Tuning a minibinder against a Planctomycetaceae protein

The starting design is a 64-residue minibinder that lays a helix across a hydrophobic patch of its target and pairs its first strand with a target strand. The target is a PD-(D/E)XK endonuclease-like domain-containing protein from Planctomycetaceae, possibly just one domain of it.

Target sequence: MQRAVSMVLRANHYDAAFEAYLRVQRWPYVAVNEGRRAQVAEGSLKSLDFIVAAPRWGSLLVDVKGRRWPGAGDRRRRWENWVTQDDVESLARWERVFGAGYRGLFVFAYDLPAAPDDGALPRFAFRDRDYAFFGVWAEEYRRAMRSRSPRWETVWLPSRPFRELRFSLVEDGNRTVSTTAP

Starting binder sequence: MLTFLELIVILLKEMGPFDTEVNVKGDTYYFYFDDKGDITVKGNPDAKRITKKLKKLIKEKLKK

Predicted complex (target, then binder):
Amino acid sequence: MQRAVSMVLRANHYDAAFEAYLRVQRWPYVAVNEGRRAQVAEGSLKSLDFIVAAPRWGSLLVDVKGRRWPGAGDRRRRWENWVTQDDVESLARWERVFGAGYRGLFVFAYDLPAAPDDGALPRFAFRDRDYAFFGVWAEEYRRAMRSRSPRWETVWLPSRPFRELRFSLVEDGNRTVSTTAP
Amino acid sequence: MLTFLELIVILLKEMGPFDTEVNVKGDTYYFYFDDKGDITVKGNPDAKRITKKLKKLIKEKLKK
């Protein structure tokens, strides 16, 4: 009984942290509230959390995926990046709905440990936690993804593609914002 | 480039009634849609004007 509430609360804090980040950055956004959803198309068009106008990256159709930082040895370097096939298909459908200029973006939100880490990671403090936000374009994710679990219908990115395709949405005063690729 | 009102109309068409929050350069608007599709906008002095614009746009884009 209590497990569903705990998982929802943790997913909500990732969304809350990302929204707080958008507000600090003053990026215009529309937050899509899932609390009241019509069943017109049956199923879920629920892979859209925000529509964001980001100065550097344009008009974004954002699906936030919260992940806890594992912290264990080599696992500490492994960034969980799986999504469901439904997530991929839903975001692609939203791209078709909104049309030119709107791009789907998976935002992987990582709840970082409080203990000192490799300080080089751009992070955003919200309440009593630090977060990293890494984006991967949905189109590029779809092209590089591999099946993770056919039974659960999940997909993921191997480590090298994830490292190559992701970018930090958090900008700091150091060198991380020098990623100026068009 | 779509205005945020146009984005809301597209979302309404695809999802049916929903509640949303829009933040534009520090101004926050809360949009509430009831079961009949009537709209309430709060959180900004321009709420009445925005409501009228949105109702007109819905009528234009969602008729037929």

The binder's helix covers target Ile51, Trp94 and Phe98, while its strand runs alongside target Tyr29 to Asn33. All structures and effects here come from comparing computed predictions, not from measurement. Each trial mutates the reference, the best binder so far, which at first is the starting design.

Problem 1. Binder Asp19 and Thr20 hydrogen-bond to the backbone of target Asn33 and Ala31, respectively, and binder Tyr30 grazes target Arg23. Does D19R+T20F+Y30T gain or lose predicted affinity?

Solution. It loses a great deal. No reliable bound arrangement emerges, so contacts cannot explain the loss, though disturbed strand pairing is plausible.

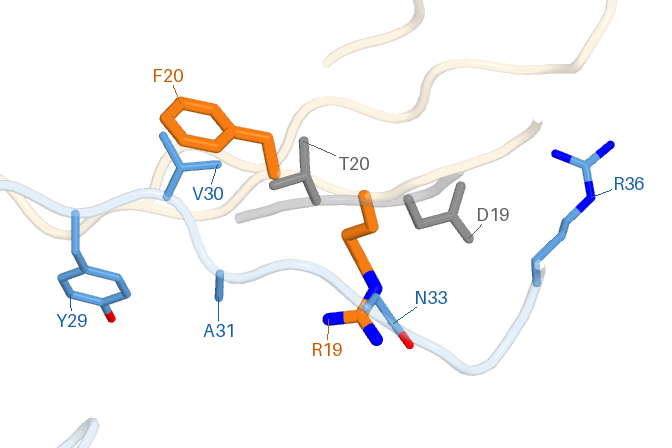
D19R+T20F overlaid on the reference pose near target Ala31 and Asn33, with old side chains gray, new ones orange and target residues blue. Dashes in these pictures mark polar contacts in a single prediction; the discussion ignores those that don't recur across predictions.

Problem 2. Binder Glu21 forms a salt bridge with target Arg23 but lies near the like-charged target Glu19, and binder Asn23 rests on target Tyr29. Would binding be better or worse after E21A+N23D?

Solution. Neither, it is predicted to be similar, and the reference stands. Backbone pairing survives, while binder Asp23 takes over the salt bridge and binder Thr28 hydrogen-bonds to the same arginine, probably offsetting the loss.

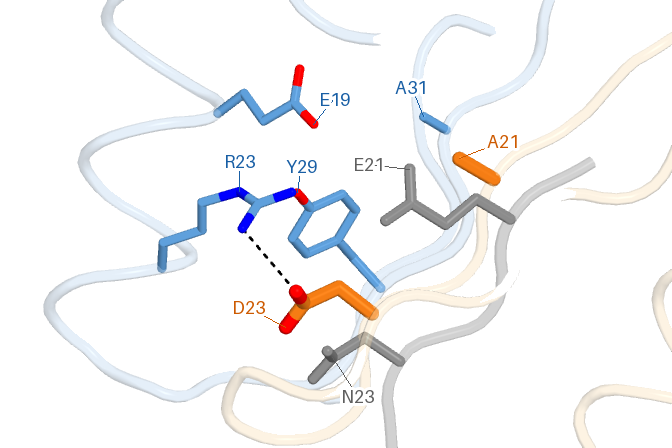
E21A+N23D beside target Glu19, Arg23 and Tyr29.

Problem 3. Leu7 in the binder's helix nestles against target Ile51, Phe98 and Tyr102, and Pro17 in a binder loop skims target Arg36 and Ala38. Would L7I+P17S lose grip?

Solution. No, its modelled grip stays about the same, and the mutations are not kept. Binder Ile7 trades target Tyr102 for Val30, apparently an even hydrophobic exchange, while binder Ser17 stays peripheral.

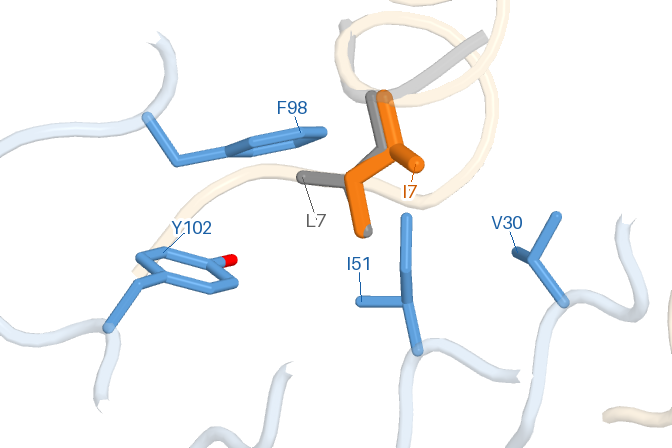
L7I among target Val30, Ile51, Phe98 and Tyr102.

Problem 4. Binder Pro17 lies at the interface's fringe, while binder Glu21 and Asn23 meet target Arg23 and Tyr29. What is the binding consequence of P17A+E21D+N23K?

Solution. Greatly reduced predicted binding, with no trustworthy placement to inspect. Possibly target Arg23 repels the new lysine, and the shorter aspartate reaches that arginine poorly.

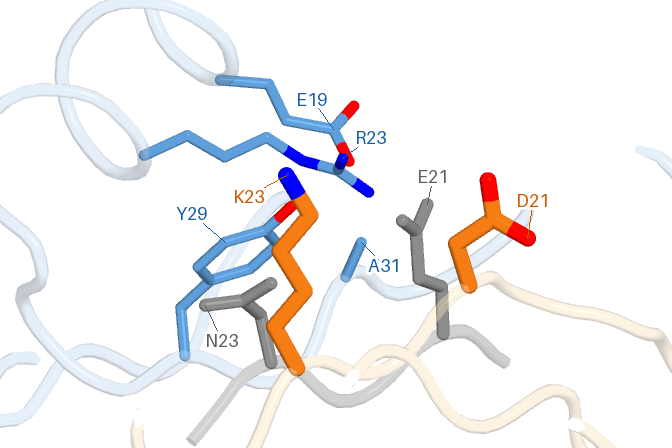
E21D+N23K overlaid on the reference pose near target Glu19, Arg23 and Tyr29.

Problem 5. Binder Glu21 sits by target Glu19 and Arg23, and its strand neighbour Val22 leans on target Val30. Does E21T+V22L gain or lose affinity?

Solution. It gains a great deal of predicted affinity and becomes the reference. Binder Thr21 keeps the backbone pairing and adds a hydrogen bond to target Asn33. Binder Leu22 makes only light contact, but binder Phe4 and Ile8 now reach target Val30, while binder Leu2 loses its hydrogen bond to target Tyr102. Less charge repulsion and closer helix packing may both contribute.

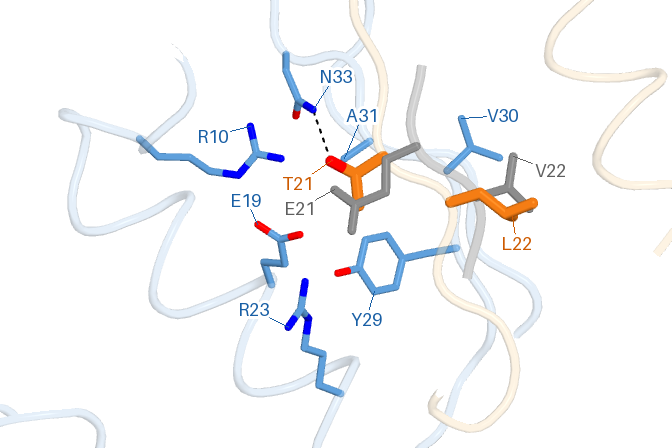
E21T+V22L near target Glu19, Val30, Ala31 and Asn33.

Problem 6. In the binder's strands, Phe18 brushes target Val32 and Arg36, and the backbone of binder Phe33 hydrogen-bonds to that arginine. Would binding be better or worse after F18W+F33E?

Solution. Far worse, the prediction suggests, and no dependable complex emerges. Tryptophan may crowd the site, or replacing an aromatic ring with a charge may unsettle the binder's fold.

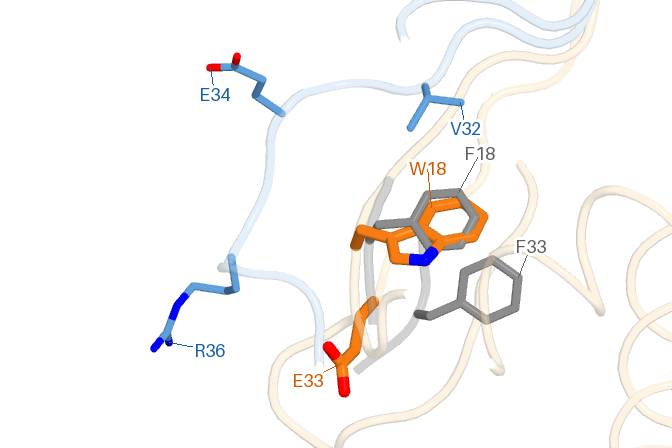
F18W+F33E with target Val32, Glu34 and Arg36.

Problem 7. Phe4 in the binder's helix touches target Pro28 and Val30, while binder Asp19 and Asn23 pair with target Asn33 and Tyr29. Would F4Y+D19T+N23M lose grip?

Solution. No, its grip is expected to tighten, and it becomes the reference. Binder Thr19 extends the pairing to target Glu34, and binder Met23 lies against target Arg23, Arg26 and Tyr29. Binder Tyr4 keeps only target Pro28, and binder Thr28 gains a hydrogen bond to target Arg23. Threonine's preference for strands and methionine's flexible nonpolar reach may both help.

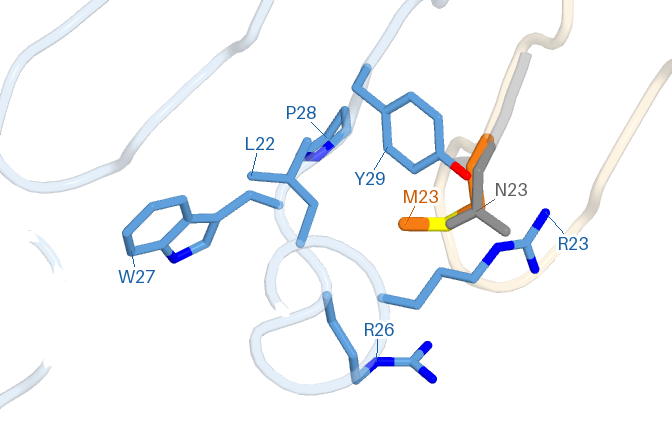
N23M beside target Arg23, Arg26 and Tyr29.

Problem 8. Binder Ile10 contacts target Phe98, binder Thr20 hydrogen-bonds to the backbone of target Ala31, and binder loop residue Lys25 grazes target Arg26. How does I10T+T20V+K25D affect binding?

Solution. Predicted binding is reduced. Binder Thr10 and Asp25 keep the old contacts, but binder Val20 loses the hydrogen bond. Valine has threonine's shape without its hydroxyl, a likely cost, though added polarity in the helix may also matter.

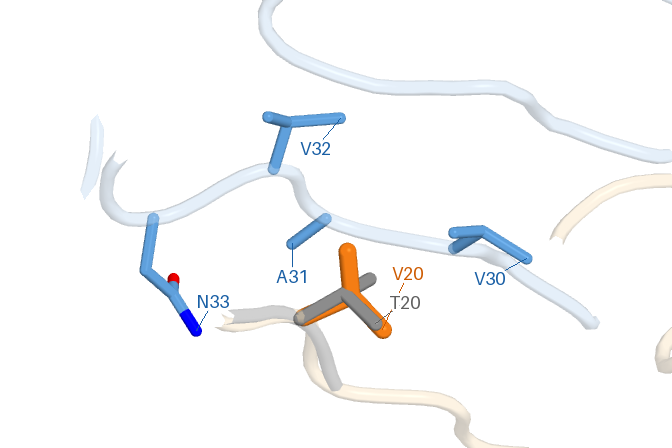
T20V beside target Val30, Ala31 and Asn33.

Problem 9. Met15 in the binder's helix fits against target Val32, Ser47 and Trp94, and Tyr30 in the binder's second strand now rests on target Met7. Does M15L+Y30A gain or lose affinity?

Solution. Its predicted affinity falls sharply. Binder Leu15 retains only target Trp94, binder Ala30 has no lasting contact, and backbone pairing with target Glu34 disappears. Both shorter side chains probably leave gaps that new contacts elsewhere cannot offset.

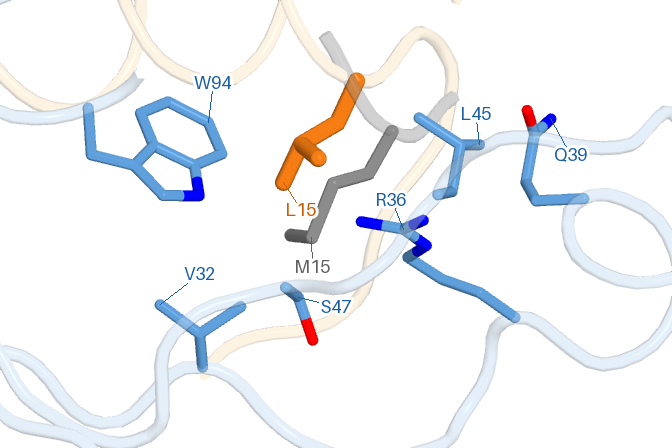
M15L near target Val32, Ser47 and Trp94.

Problem 10. Leu2, just ahead of the binder's helix, leans on target Tyr102, and binder Thr20 bonds to target Ala31. Would binding be better or worse after L2E+T20V?

Solution. Worse, as modelled. Binder Glu2 finds no stable partner, and binder Val20 again lacks the hydrogen bond. A charged side chain probably covers the target's aromatic ring poorly, but the two effects cannot be separated.

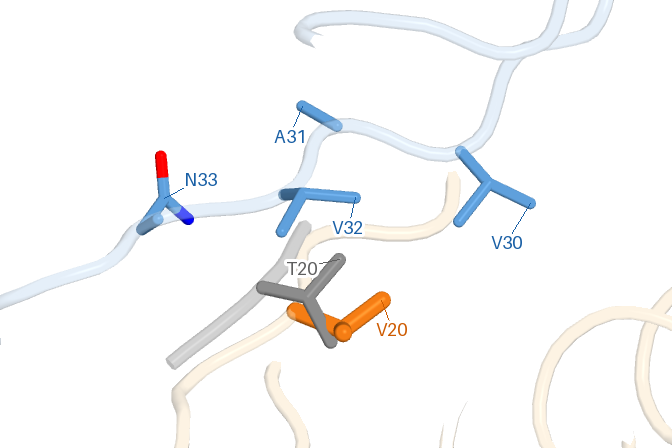
T20V along target Val30 to Asn33.

Problem 11. Binder Thr20 and Thr28, on neighbouring strands, hydrogen-bond to target Ala31 and Arg23, respectively. Would T20V+T28A lose grip?

Solution. Yes, its predicted grip loosens greatly, and the binder cannot be placed with confidence. Neither new side chain has a hydroxyl, so losing both bonds is a plausible cause.

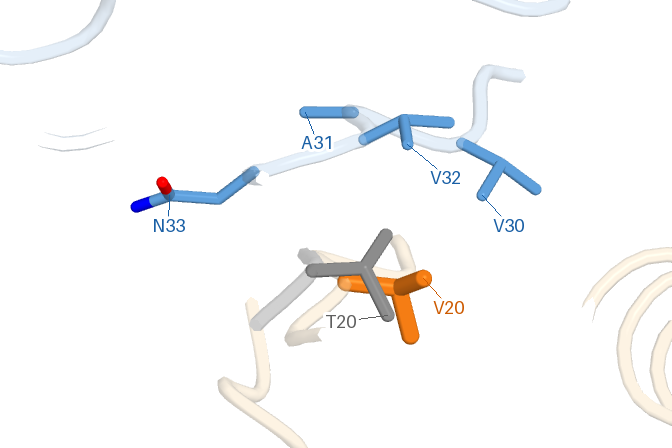
T20V with target Ala31 and its neighbours.

Problem 12. Binder Leu7 and Ile10 cover the patch around target Phe98, while binder Thr20 holds target Ala31. What does L7E+I10T+T20V mean for binding?

Solution. Greatly reduced predicted binding, without a credible bound structure. Trial 8 shares I10T+T20V and suffers less, which suggests that a charge at binder position 7 is costly where leucine and isoleucine both fit.

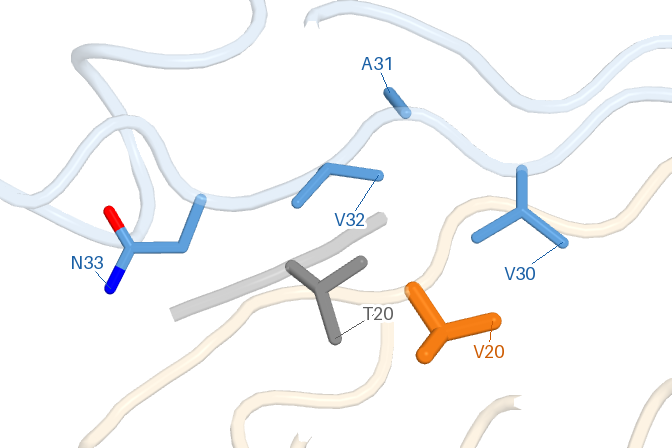
T20V near target Val30, Ala31 and Val32.

Problem 13. Binder Thr20 bonds to target Ala31, and binder Tyr30 lies against target Met7. Does T20V+Y30A gain or lose affinity?

Solution. It loses heavily in computed affinity. Binder Val20 settles on target Val30 without the hydrogen bond, binder Ala30 lets go of target Met7, and binder Leu11 leaves target Ile51. Removing the aromatic ring may shift how the whole binder sits.

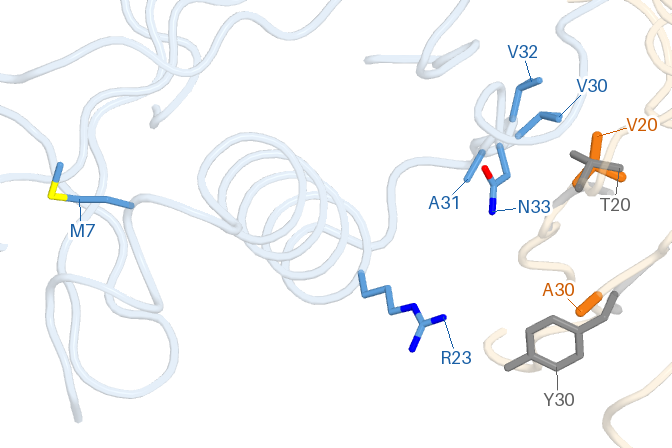
T20V+Y30A with target Met7, Val30 and Ala31.

Problem 14. Glu14 in the binder's helix lies across target Trp94 and Val97, while binder Phe18 and Tyr30 press on target Val32 and Met7. Would binding be better or worse after E14I+F18A+Y30W?

Solution. Far worse, by prediction. Binder Ile14 keeps both partners, but binder Ala18 and Trp30 lose theirs, and binder Thr20 loses its hydrogen bond. Alanine is probably too small and tryptophan ill-shaped for these sites.

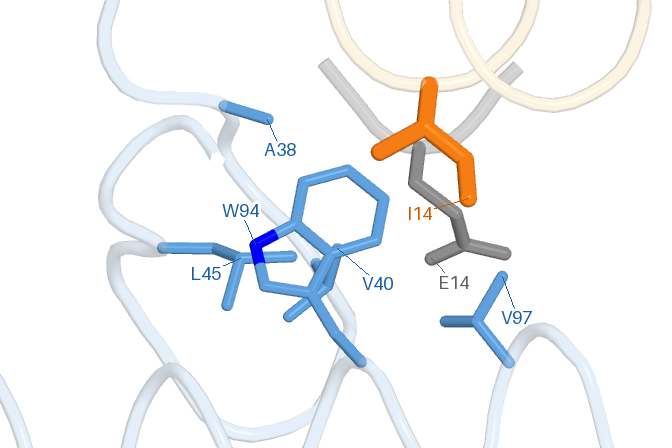
E14I beside target Trp94 and Val97.

Problem 15. Binder Phe18 and Tyr30 present aromatic rings to target Val32 and Met7. Would F18R+Y30Q lose grip?

Solution. Yes, its grip is expected to loosen. Binder Arg18 and Gln30 only skim the surface, and hydrogen bonds to target Ala31 and Glu34 are lost. These polar replacements seem poorly matched to the nonpolar partners.

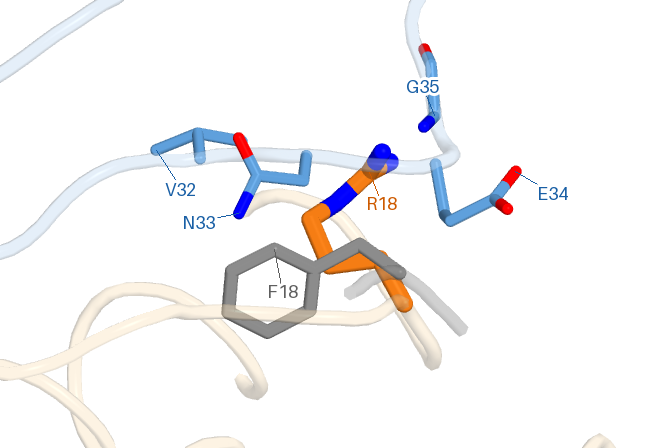
F18R near target Val32, Glu34 and Gly35.

The best design overall comes from trial 7. It carries F4Y+D19T+E21T+V22L+N23M and is predicted to bind far better than the start.

Final binder sequence: MLTYLELIVILLKEMGPFTTTLMVKGDTYYFYFDDKGDITVKGNPDAKRITKKLKKLIKEKLKK

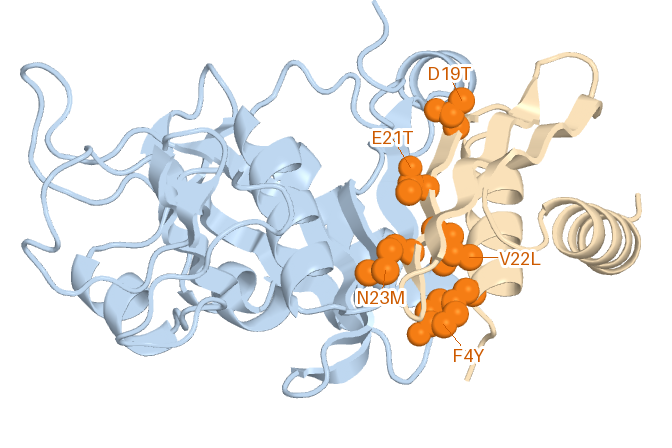
The final complex, with the target pale blue, the binder pale orange and side chains that differ from the start as orange spheres.

The predictions favor a binder that pairs a strand along target Tyr29 to Glu34, with threonines at binder positions 19, 20 and 21 for hydrogen bonding and methionine at 23 for packing. They also favor a hydrophobic helix face, with binder Leu7, Ile10, Leu11 and Met15 covering target Ile51, Trp94 and Phe98. Around this core, binder Leu2, Phe18 and Tyr30 supply nonpolar or aromatic contacts, and binder Thr28 offers a hydroxyl to target Arg23.

Because the mutations come in groups, each preference is an inference. On that basis, the predictions argue against a charge at binder position 2 or 7, a lysine facing target Arg23, removing the hydroxyl of binder Thr20, and replacing binder Phe18 or Tyr30, even with a larger ring.